The target is a GTP-binding protein from Bacillota, and the sequence shown may be only one domain of it.

Target sequence: RHHHHDHGEDCTCGCHDHEHHHHHHADEVFTSWGMETIVPVTRDQLEDILKRLADTKEFGDVLRAKGMLPTENPGEWLYFDLVPQQYEIRQGRPDYTGKVCVIGASLKEEELNSLFGRG

Starting binder, a 66-residue minibinder: SKEELYRKMQEEAEKIAPFFDNPLAKKALRESVETIRKNFKGLSEEELLEQFIIFIKLIVDMDKKR

Every structure and every verdict on binding here is computed from a modelled interface; none is measured.

## Step 1: F40->L + L49->M + D63->E

The starting design is the first incumbent, the design each new edit is compared with. Its F40 sits in a loop and packs against target residues E28, V29, F30 and A105. L49, in helix 3, has no steady contact with the target. D63, near the end of helix 3, forms a salt bridge with the target's R64 but also lies close to the target's D81, which carries the same negative charge.

With all three edits, predicted affinity is much lower, so the incumbent stays. L40 keeps only V29 and F30, while M49 still touches nothing steadily. E63 holds R64 and adds a salt bridge to the target's K66. The binder also shifts, and its L24 and K27 each lose a contact. The smaller, non-aromatic side chain at 40 probably covers less of the target, but the step cannot separate the three edits.

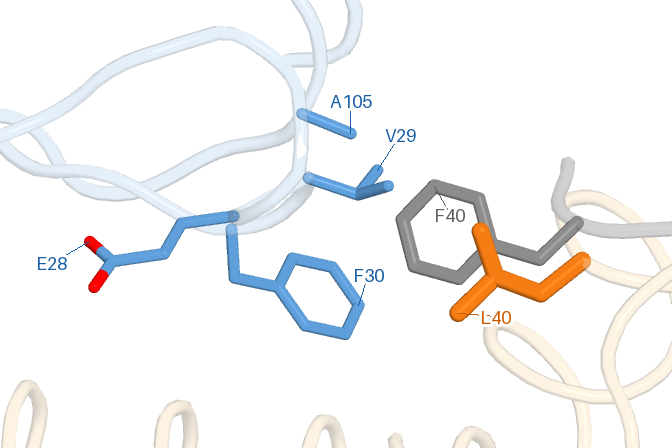
F40->L near target residues E28, V29, F30 and A105, with the old side chain in gray, the new one in orange and the target in blue. These views use one predicted model apiece and draw its polar contacts as dashes; some don't hold up in repeat predictions, and the text doesn't count them.

## Step 2: L24->F + I54->R + K65->S

L24, in helix 2, packs on the target's D81, L82, V83, Q86 and E88. I54, in helix 3, packs on the target's F30. K65, near the end of the chain, has no steady contact.

Predicted binding is stronger, and all three edits carry forward into a new incumbent. F24 keeps every contact L24 had and adds the target's Y87. R54 still packs on F30, reaches V29 and hydrogen-bonds to the backbone of F30. S65 touches nothing steadily, and K27 loses its hydrogen bond to the target's Q86. The broader aromatic face at 24 likely helps, though the gain belongs to the three edits together.

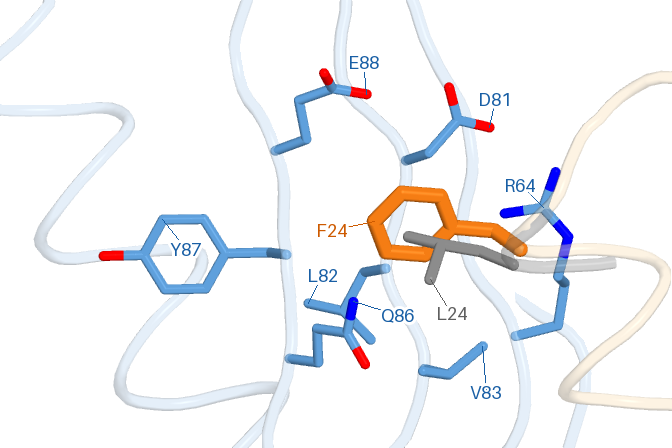
L24->F beside target residues R64, D81, L82, V83, Q86, Y87 and E88.

## Step 3: A25->R

A25, in helix 2, is a small residue that only grazes the target's R64.

This edit leaves predicted affinity much lower, and the incumbent is kept. R25 finds no steady contact. Elsewhere, E31 gains the target's P84 and S32 gains F30, but N22 loses its hydrogen bond to the target's D81, T35 loses L63 and F40 loses E28. A long, positively charged side chain is probably a poor neighbor for the target's R64, which is positive too.

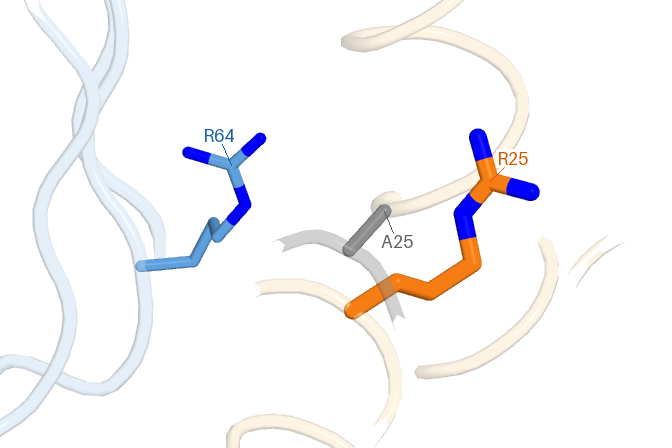
A25->R next to target residue R64.

## Step 4: K27->Q + A28->P + E47->T

K27 and A28 are neighbors in helix 2: K27 packs on the target's V83 and Q86, and A28 packs on R64. E47, in helix 3, makes only slight contact with the target's H24 and H25.

Predicted binding is much weaker, so none of the three is adopted. Q27 keeps V83 but loses Q86, P28 touches both R64 and V83, and T47 merely brushes D27. Some hydrogen bonds even appear: the backbone of F24 bonds to the target's R64, and the side chain of Q51 bonds to the backbones of D27 and V29. The contact list therefore doesn't explain the drop. Proline tends to disrupt a helix, which may contribute, but the edits are not tested apart.

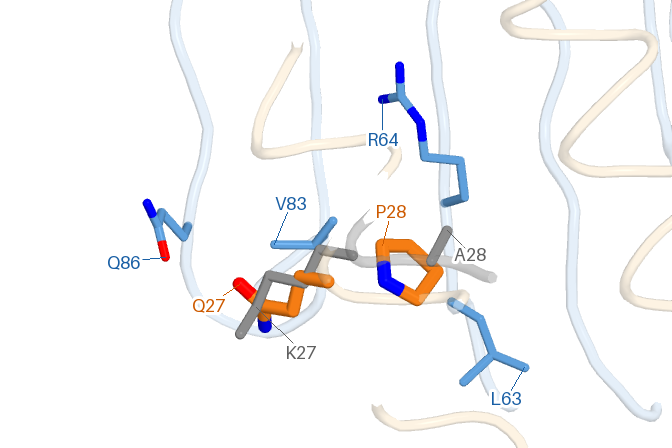
K27->Q and A28->P near target residues L63, R64, V83 and Q86.

## Step 5: A25->Q + E50->K + R54->N

A25 still only grazes the target's R64, and E50, in helix 3, has no steady contact. R54 packs on the target's V29 and F30 and hydrogen-bonds to the backbone of F30.

Together these edits give a much lower predicted affinity, and the incumbent remains. Q25 packs on R64 and hydrogen-bonds to it, and K50 comes only marginally near D27. N54 keeps its hydrogen bond to the F30 backbone but loses the packing on V29 and F30. Q51 gains a bond to the backbone of the target's A26, while F40, I59 and M62 each lose a contact. Asparagine's shorter side chain likely covers less of the target, but that is only one of three changes.

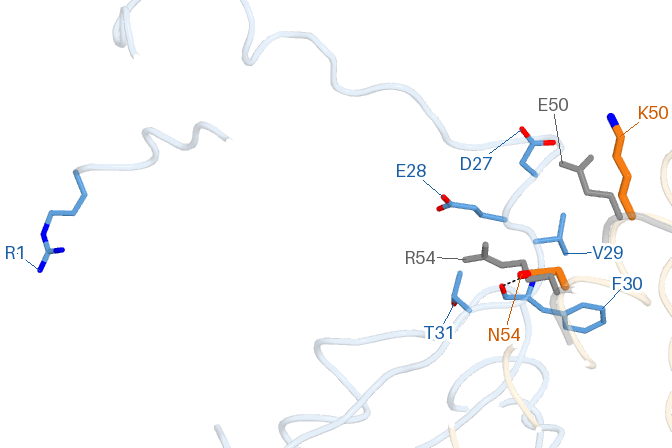
R54->N and E50->K near target residues D27, E28, V29, F30 and T31.

## Step 6: A28->Y

A28 packs on the target's R64 from helix 2, where its side chain is a single methyl group.

For this edit predicted binding is much weaker, and alanine stays in the incumbent. The model no longer settles on a trustworthy arrangement of binder and target, so no contacts can be read for Y28. The likely reason is size: a large aromatic ring has to fit where a very small side chain sat.

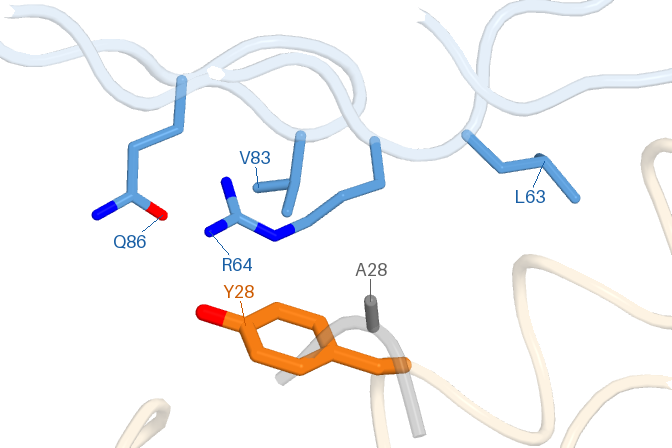
A28->Y laid onto the earlier design's pose, near target residues L63, R64, V83 and Q86.

## Step 7: F55->L

F55, in helix 3, packs on the target's F30, L63 and I103, three nonpolar residues.

Predicted affinity is lower, though not drastically, and F55 stays. L55 still packs on F30 and L63 but loses I103. Nearby, F40 loses the target's A105, and I59 loses both R64 and I103. Leucine is greasy enough for this spot, but it is smaller than phenylalanine and probably fills less of it.

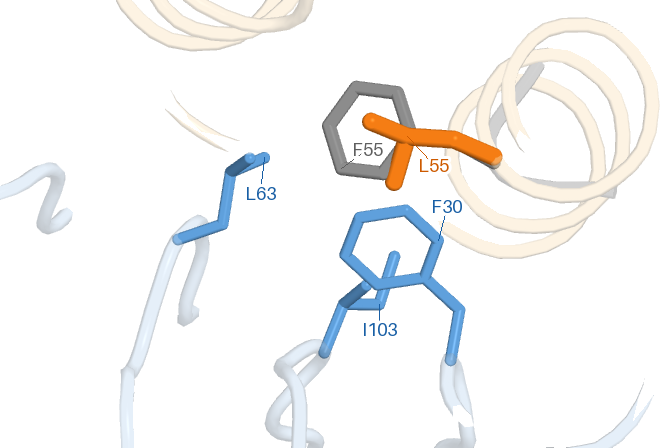
F55->L among target residues F30, L63 and I103.

## Step 8: R54->K

R54 packs on the target's V29 and F30, and its side chain hydrogen-bonds to the backbone of F30.

Here predicted affinity is essentially unchanged, and the incumbent keeps its arginine. K54 retains the hydrogen bond and the packing on F30, giving up only V29. Both side chains are long and positively charged, which likely makes them near equivalents here.

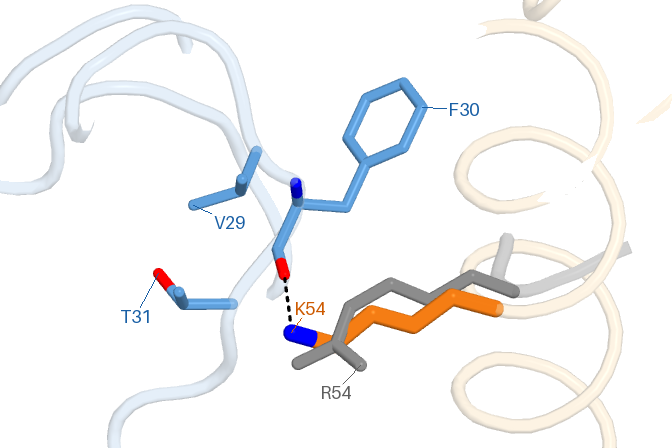
R54->K near target residues V29, F30 and T31.

## Step 9: N39->L

N39, at the end of helix 2, has only marginal contact with the target's E28 and D61.

Predicted binding is stronger, and since this edit is made alone, the gain is its own. L39 joins the incumbent. It now packs on D61, where asparagine only brushed by. Leucine has no charge to pair with an aspartate, so the benefit probably comes from its larger nonpolar surface; this one contact may not be the whole explanation.

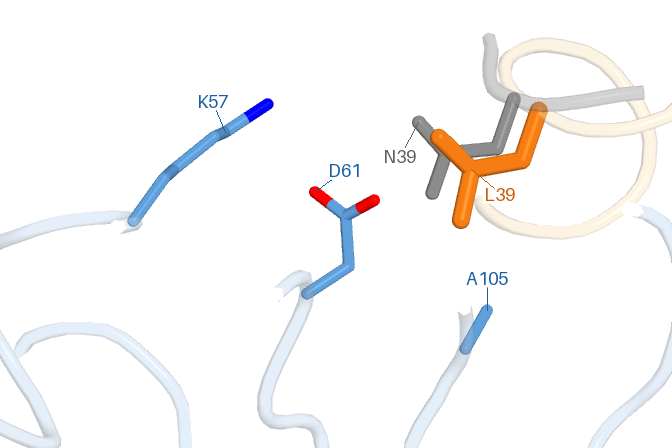
N39->L near target residues K57, D61 and A105.

## Step 10: F24->M + K27->F + F40->W

F24 packs on the target's D81, L82, V83, Q86, Y87 and E88, and K27 on V83. F40 covers E28, V29, F30 and A105 from its loop.

With this trio, predicted affinity is much lower, and the incumbent stands. The model places the binder differently, and M24, F27 and W40 all lack steady contact with the target. Three contact positions change at once, so the loss cannot be assigned to any one of them. It does show that replacing nonpolar residues with other nonpolar residues is not automatically safe.

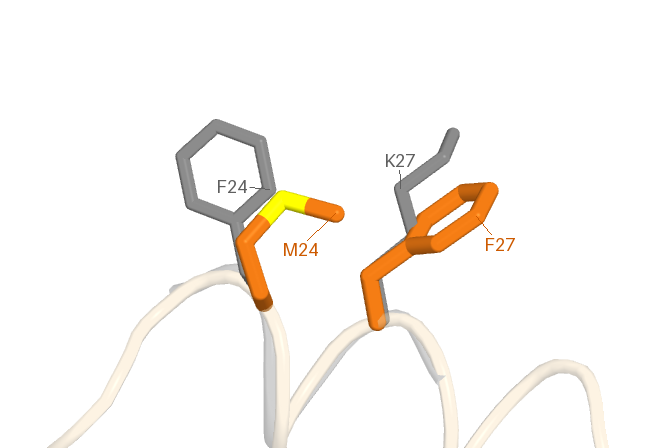
F24->M and K27->F, with the old binder laid onto the new pose; no target residue is close enough to be drawn.

## Step 11: L58->V

L58, in helix 3, packs on the target's F30, T31 and I103.

Predicted binding is weaker, and leucine is retained. V58 keeps only I103. M62 also loses the target's V102, and D63 loses its salt bridge with K66. Valine is nonpolar like leucine but shorter, so it likely fails to reach F30 and T31.

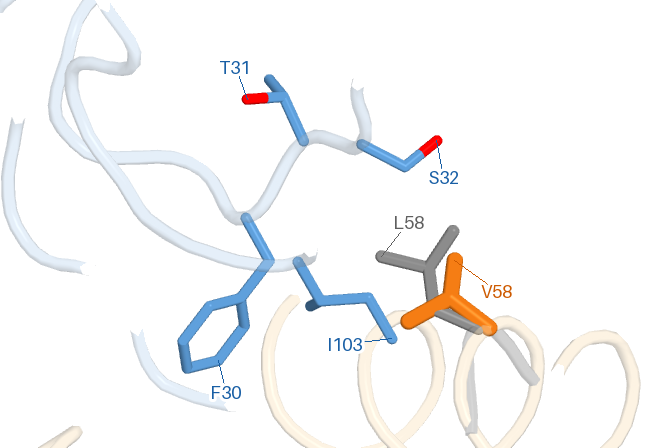
L58->V near target residues F30, T31, S32 and I103.

## Step 12: A28->E + T35->V + L49->M

A28 packs on the target's R64, and T35, further along helix 2, packs on F30 and L63. L49 has no steady contact.

Although a glutamate near R64 looks sensible on charge alone, predicted affinity is much lower, and the incumbent is unchanged. E28 does pack on R64, and on L63 as well. V35 keeps both of T35's contacts, and M49 still has none. The losses lie in the loop: F40 loses the target's A105, while the backbone of G42 loses its hydrogen bond to E28 and L43 its packing there. The contacts don't reveal which edit is responsible.

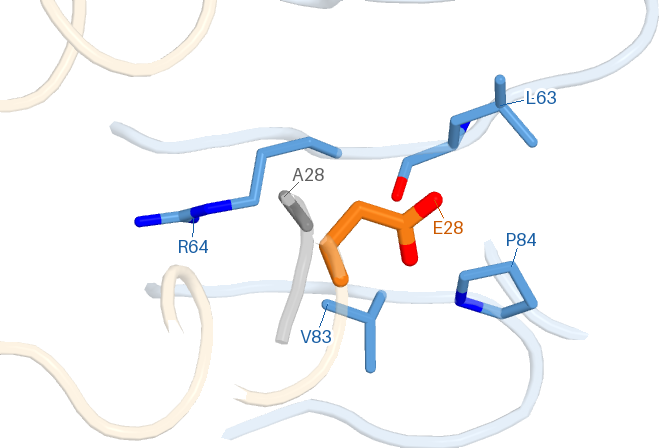
A28->E near target residues L63, R64, V83 and P84.

## Step 13: Q51->L

Q51, in helix 3, packs on the target's V29 and F30, and its side chain hydrogen-bonds to the backbone of F30.

The swap makes predicted binding weaker, so glutamine stays. L51 packs on V29 and F30 and adds A26, and R54 gains A26 and D27. Against that, the hydrogen bond to F30 is gone, F40 loses E28 and A105, and the backbone of G42 loses its bond to E28. Leucine's side chain cannot hydrogen-bond, which probably costs more than the extra packing returns.

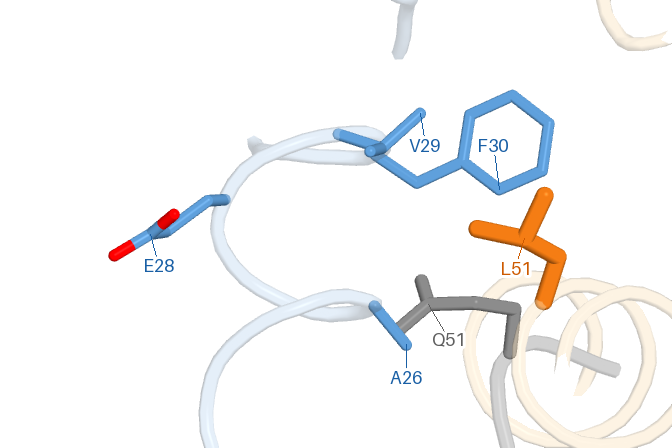
Q51->L near target residues A26, E28, V29 and F30.

## Step 14: R54->V

R54 again packs on the target's V29 and F30 and hydrogen-bonds to the backbone of F30.

Predicted affinity is about the same, and the incumbent keeps R54. V54 packs on F30 alone, without the hydrogen bond or the contact with V29, while L43 picks up the target's H25. Arginine, lysine and valine all pack on F30, so that shared contact may matter more here than charge or the hydrogen bond.

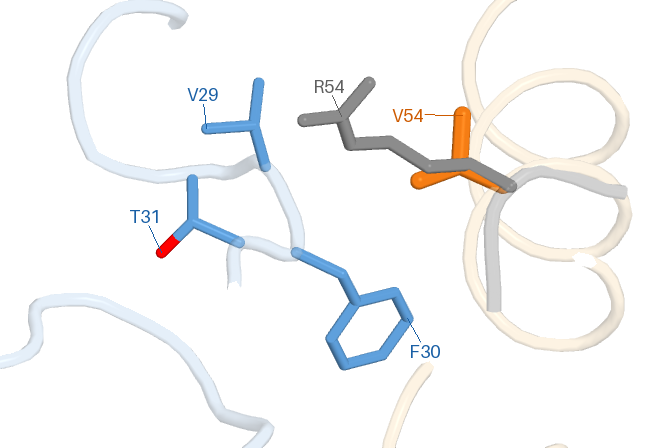
R54->V near target residues V29, F30 and T31.

## Step 15: F24->H + R54->N + F55->H

F24 packs on the target's D81, L82, V83, Q86, Y87 and E88. R54 contacts V29 and F30, and F55 packs on F30, L63 and I103.

Predicted binding is much weaker, and the incumbent holds. The binder adopts a different pose in which H24, N54 and H55 have no steady contact with the target. Histidine is aromatic but more polar than phenylalanine, which likely suits these packing sites less well, though the edits can't be told apart.

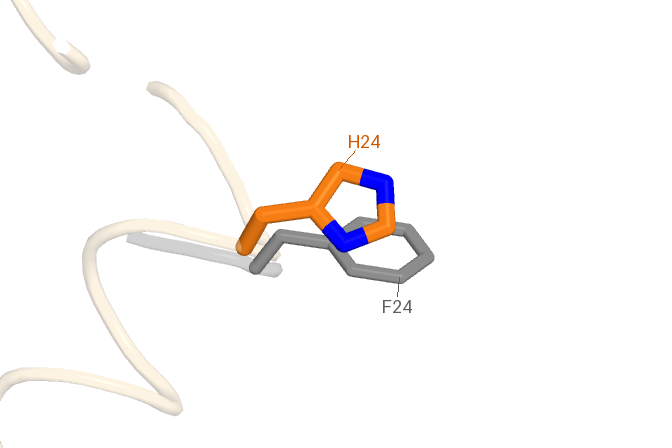
F24->H, with the old binder laid onto the new pose; no target residue is close enough to be drawn.

## Step 16: L43->V

L43, in the loop before helix 3, packs on the target's E28.

Predicted affinity is lower, and L43 remains. V43 has no steady contact, and F40 loses E28 too. L39 moves from the target's D61 to F30, and A28 loses R64. R54 gains a salt bridge with E28, but this evidently does not make up for the packing lost around it.

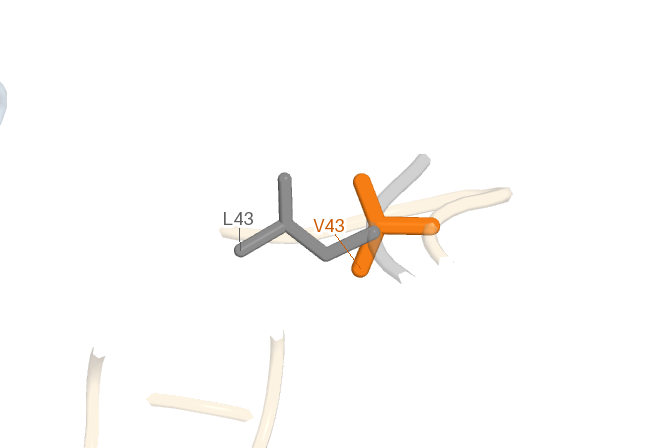
L43->V, with the old binder laid onto the new pose; no target residue is close enough to be drawn.

## Step 17: I36->V + L43->F + F55->L

I36, in helix 2, packs on the target's F30. L43 packs on E28, and F55 on F30, L63 and I103.

The combination has weaker predicted binding, so the incumbent stays. V36 keeps F30, F43 loses E28, and L55 loses I103, just as it does when changed alone. L39 again trades D61 for F30, and F40 loses E28 and A105. The smaller side chain at 55 probably contributes; the shares of the other two edits are unknown.

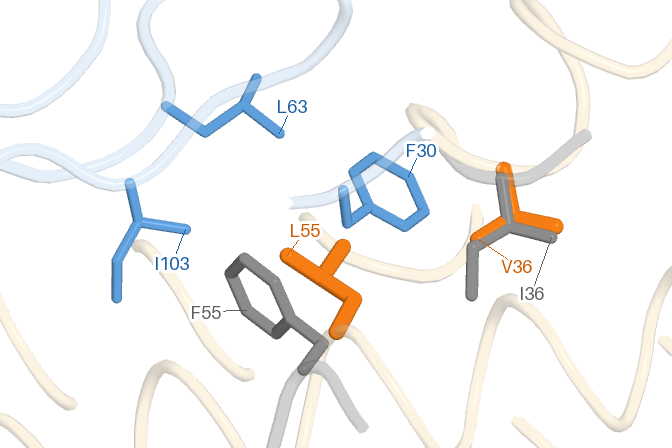
I36->V and F55->L near target residues F30, L63 and I103.

## Step 18: K27->Q + F40->M + F55->K

K27 packs on the target's V83. F40 covers E28, V29, F30 and A105, and F55 packs on F30, L63 and I103.

Predicted affinity is much lower, and the incumbent is not replaced. The pose is different again, and Q27, M40 and K55 all lack steady contact. Placing a positive charge at 55, where the target offers nonpolar side chains, is a likely part of the problem, but the edits are not separated.

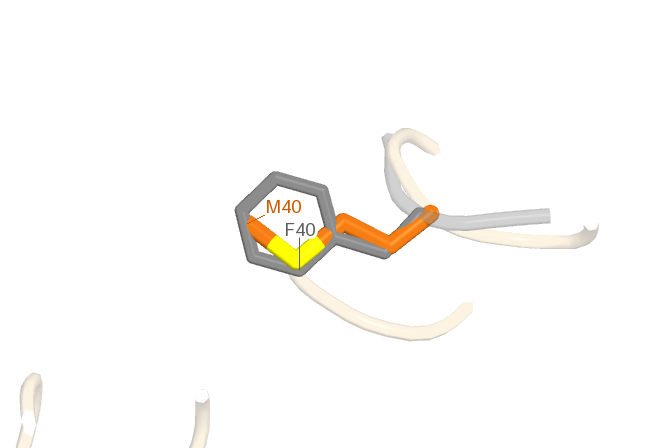
F40->M, with the old binder laid onto the new pose; no target residue is close enough to be drawn.

## The final design

The last incumbent is the best design overall. It carries L24->F, N39->L, I54->R and K65->S, and its predicted affinity is much higher than the starting design's.

Final binder: SKEELYRKMQEEAEKIAPFFDNPFAKKALRESVETIRKLFKGLSEEELLEQFIRFIKLIVDMDKSR

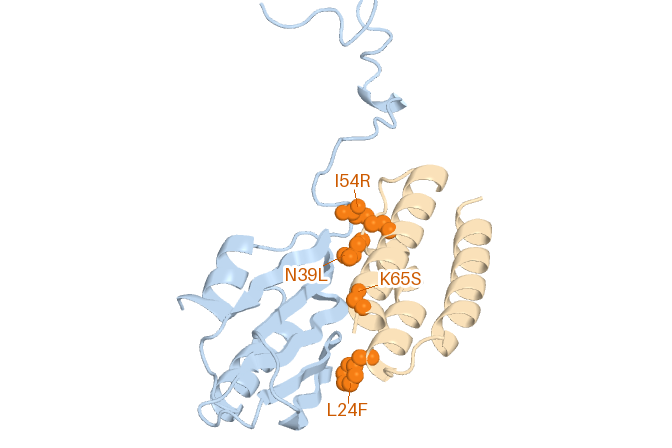
The whole final complex, with the target in pale blue, the binder in pale orange and the side chains that differ from the start as orange spheres.

## What this target wants from a binder

The predictions favor a nonpolar core built around the target's F30, L63 and I103. Position 55 favors phenylalanine over leucine, and position 58 favors leucine over valine. Position 24 appears to suit a broad aromatic, though its edits always came with others. F40 also looks worth keeping: leucine, tryptophan and methionine all appear there in much weaker designs, but never alone.

Around that core, position 39 favors leucine over asparagine, and L43 is better kept than cut to valine. Q51 earns its place with a side chain that both packs and hydrogen-bonds to the F30 backbone. Position 54 is tolerant: arginine, lysine and valine score alike, while asparagine appears only in weaker combinations.

Near the target's R64, small is safest. Tyrosine at 28 and arginine at 25 are each strongly disfavored alone, and the other larger replacements there also fail, though in company. D63 already pairs with R64 and K66, and its one replacement, glutamate, is untested alone.

What to avoid, then, is bulk at 25 and 28, trimmed side chains at 55 and 58, and several contact residues changed at once, which often costs the pose and hides the cause.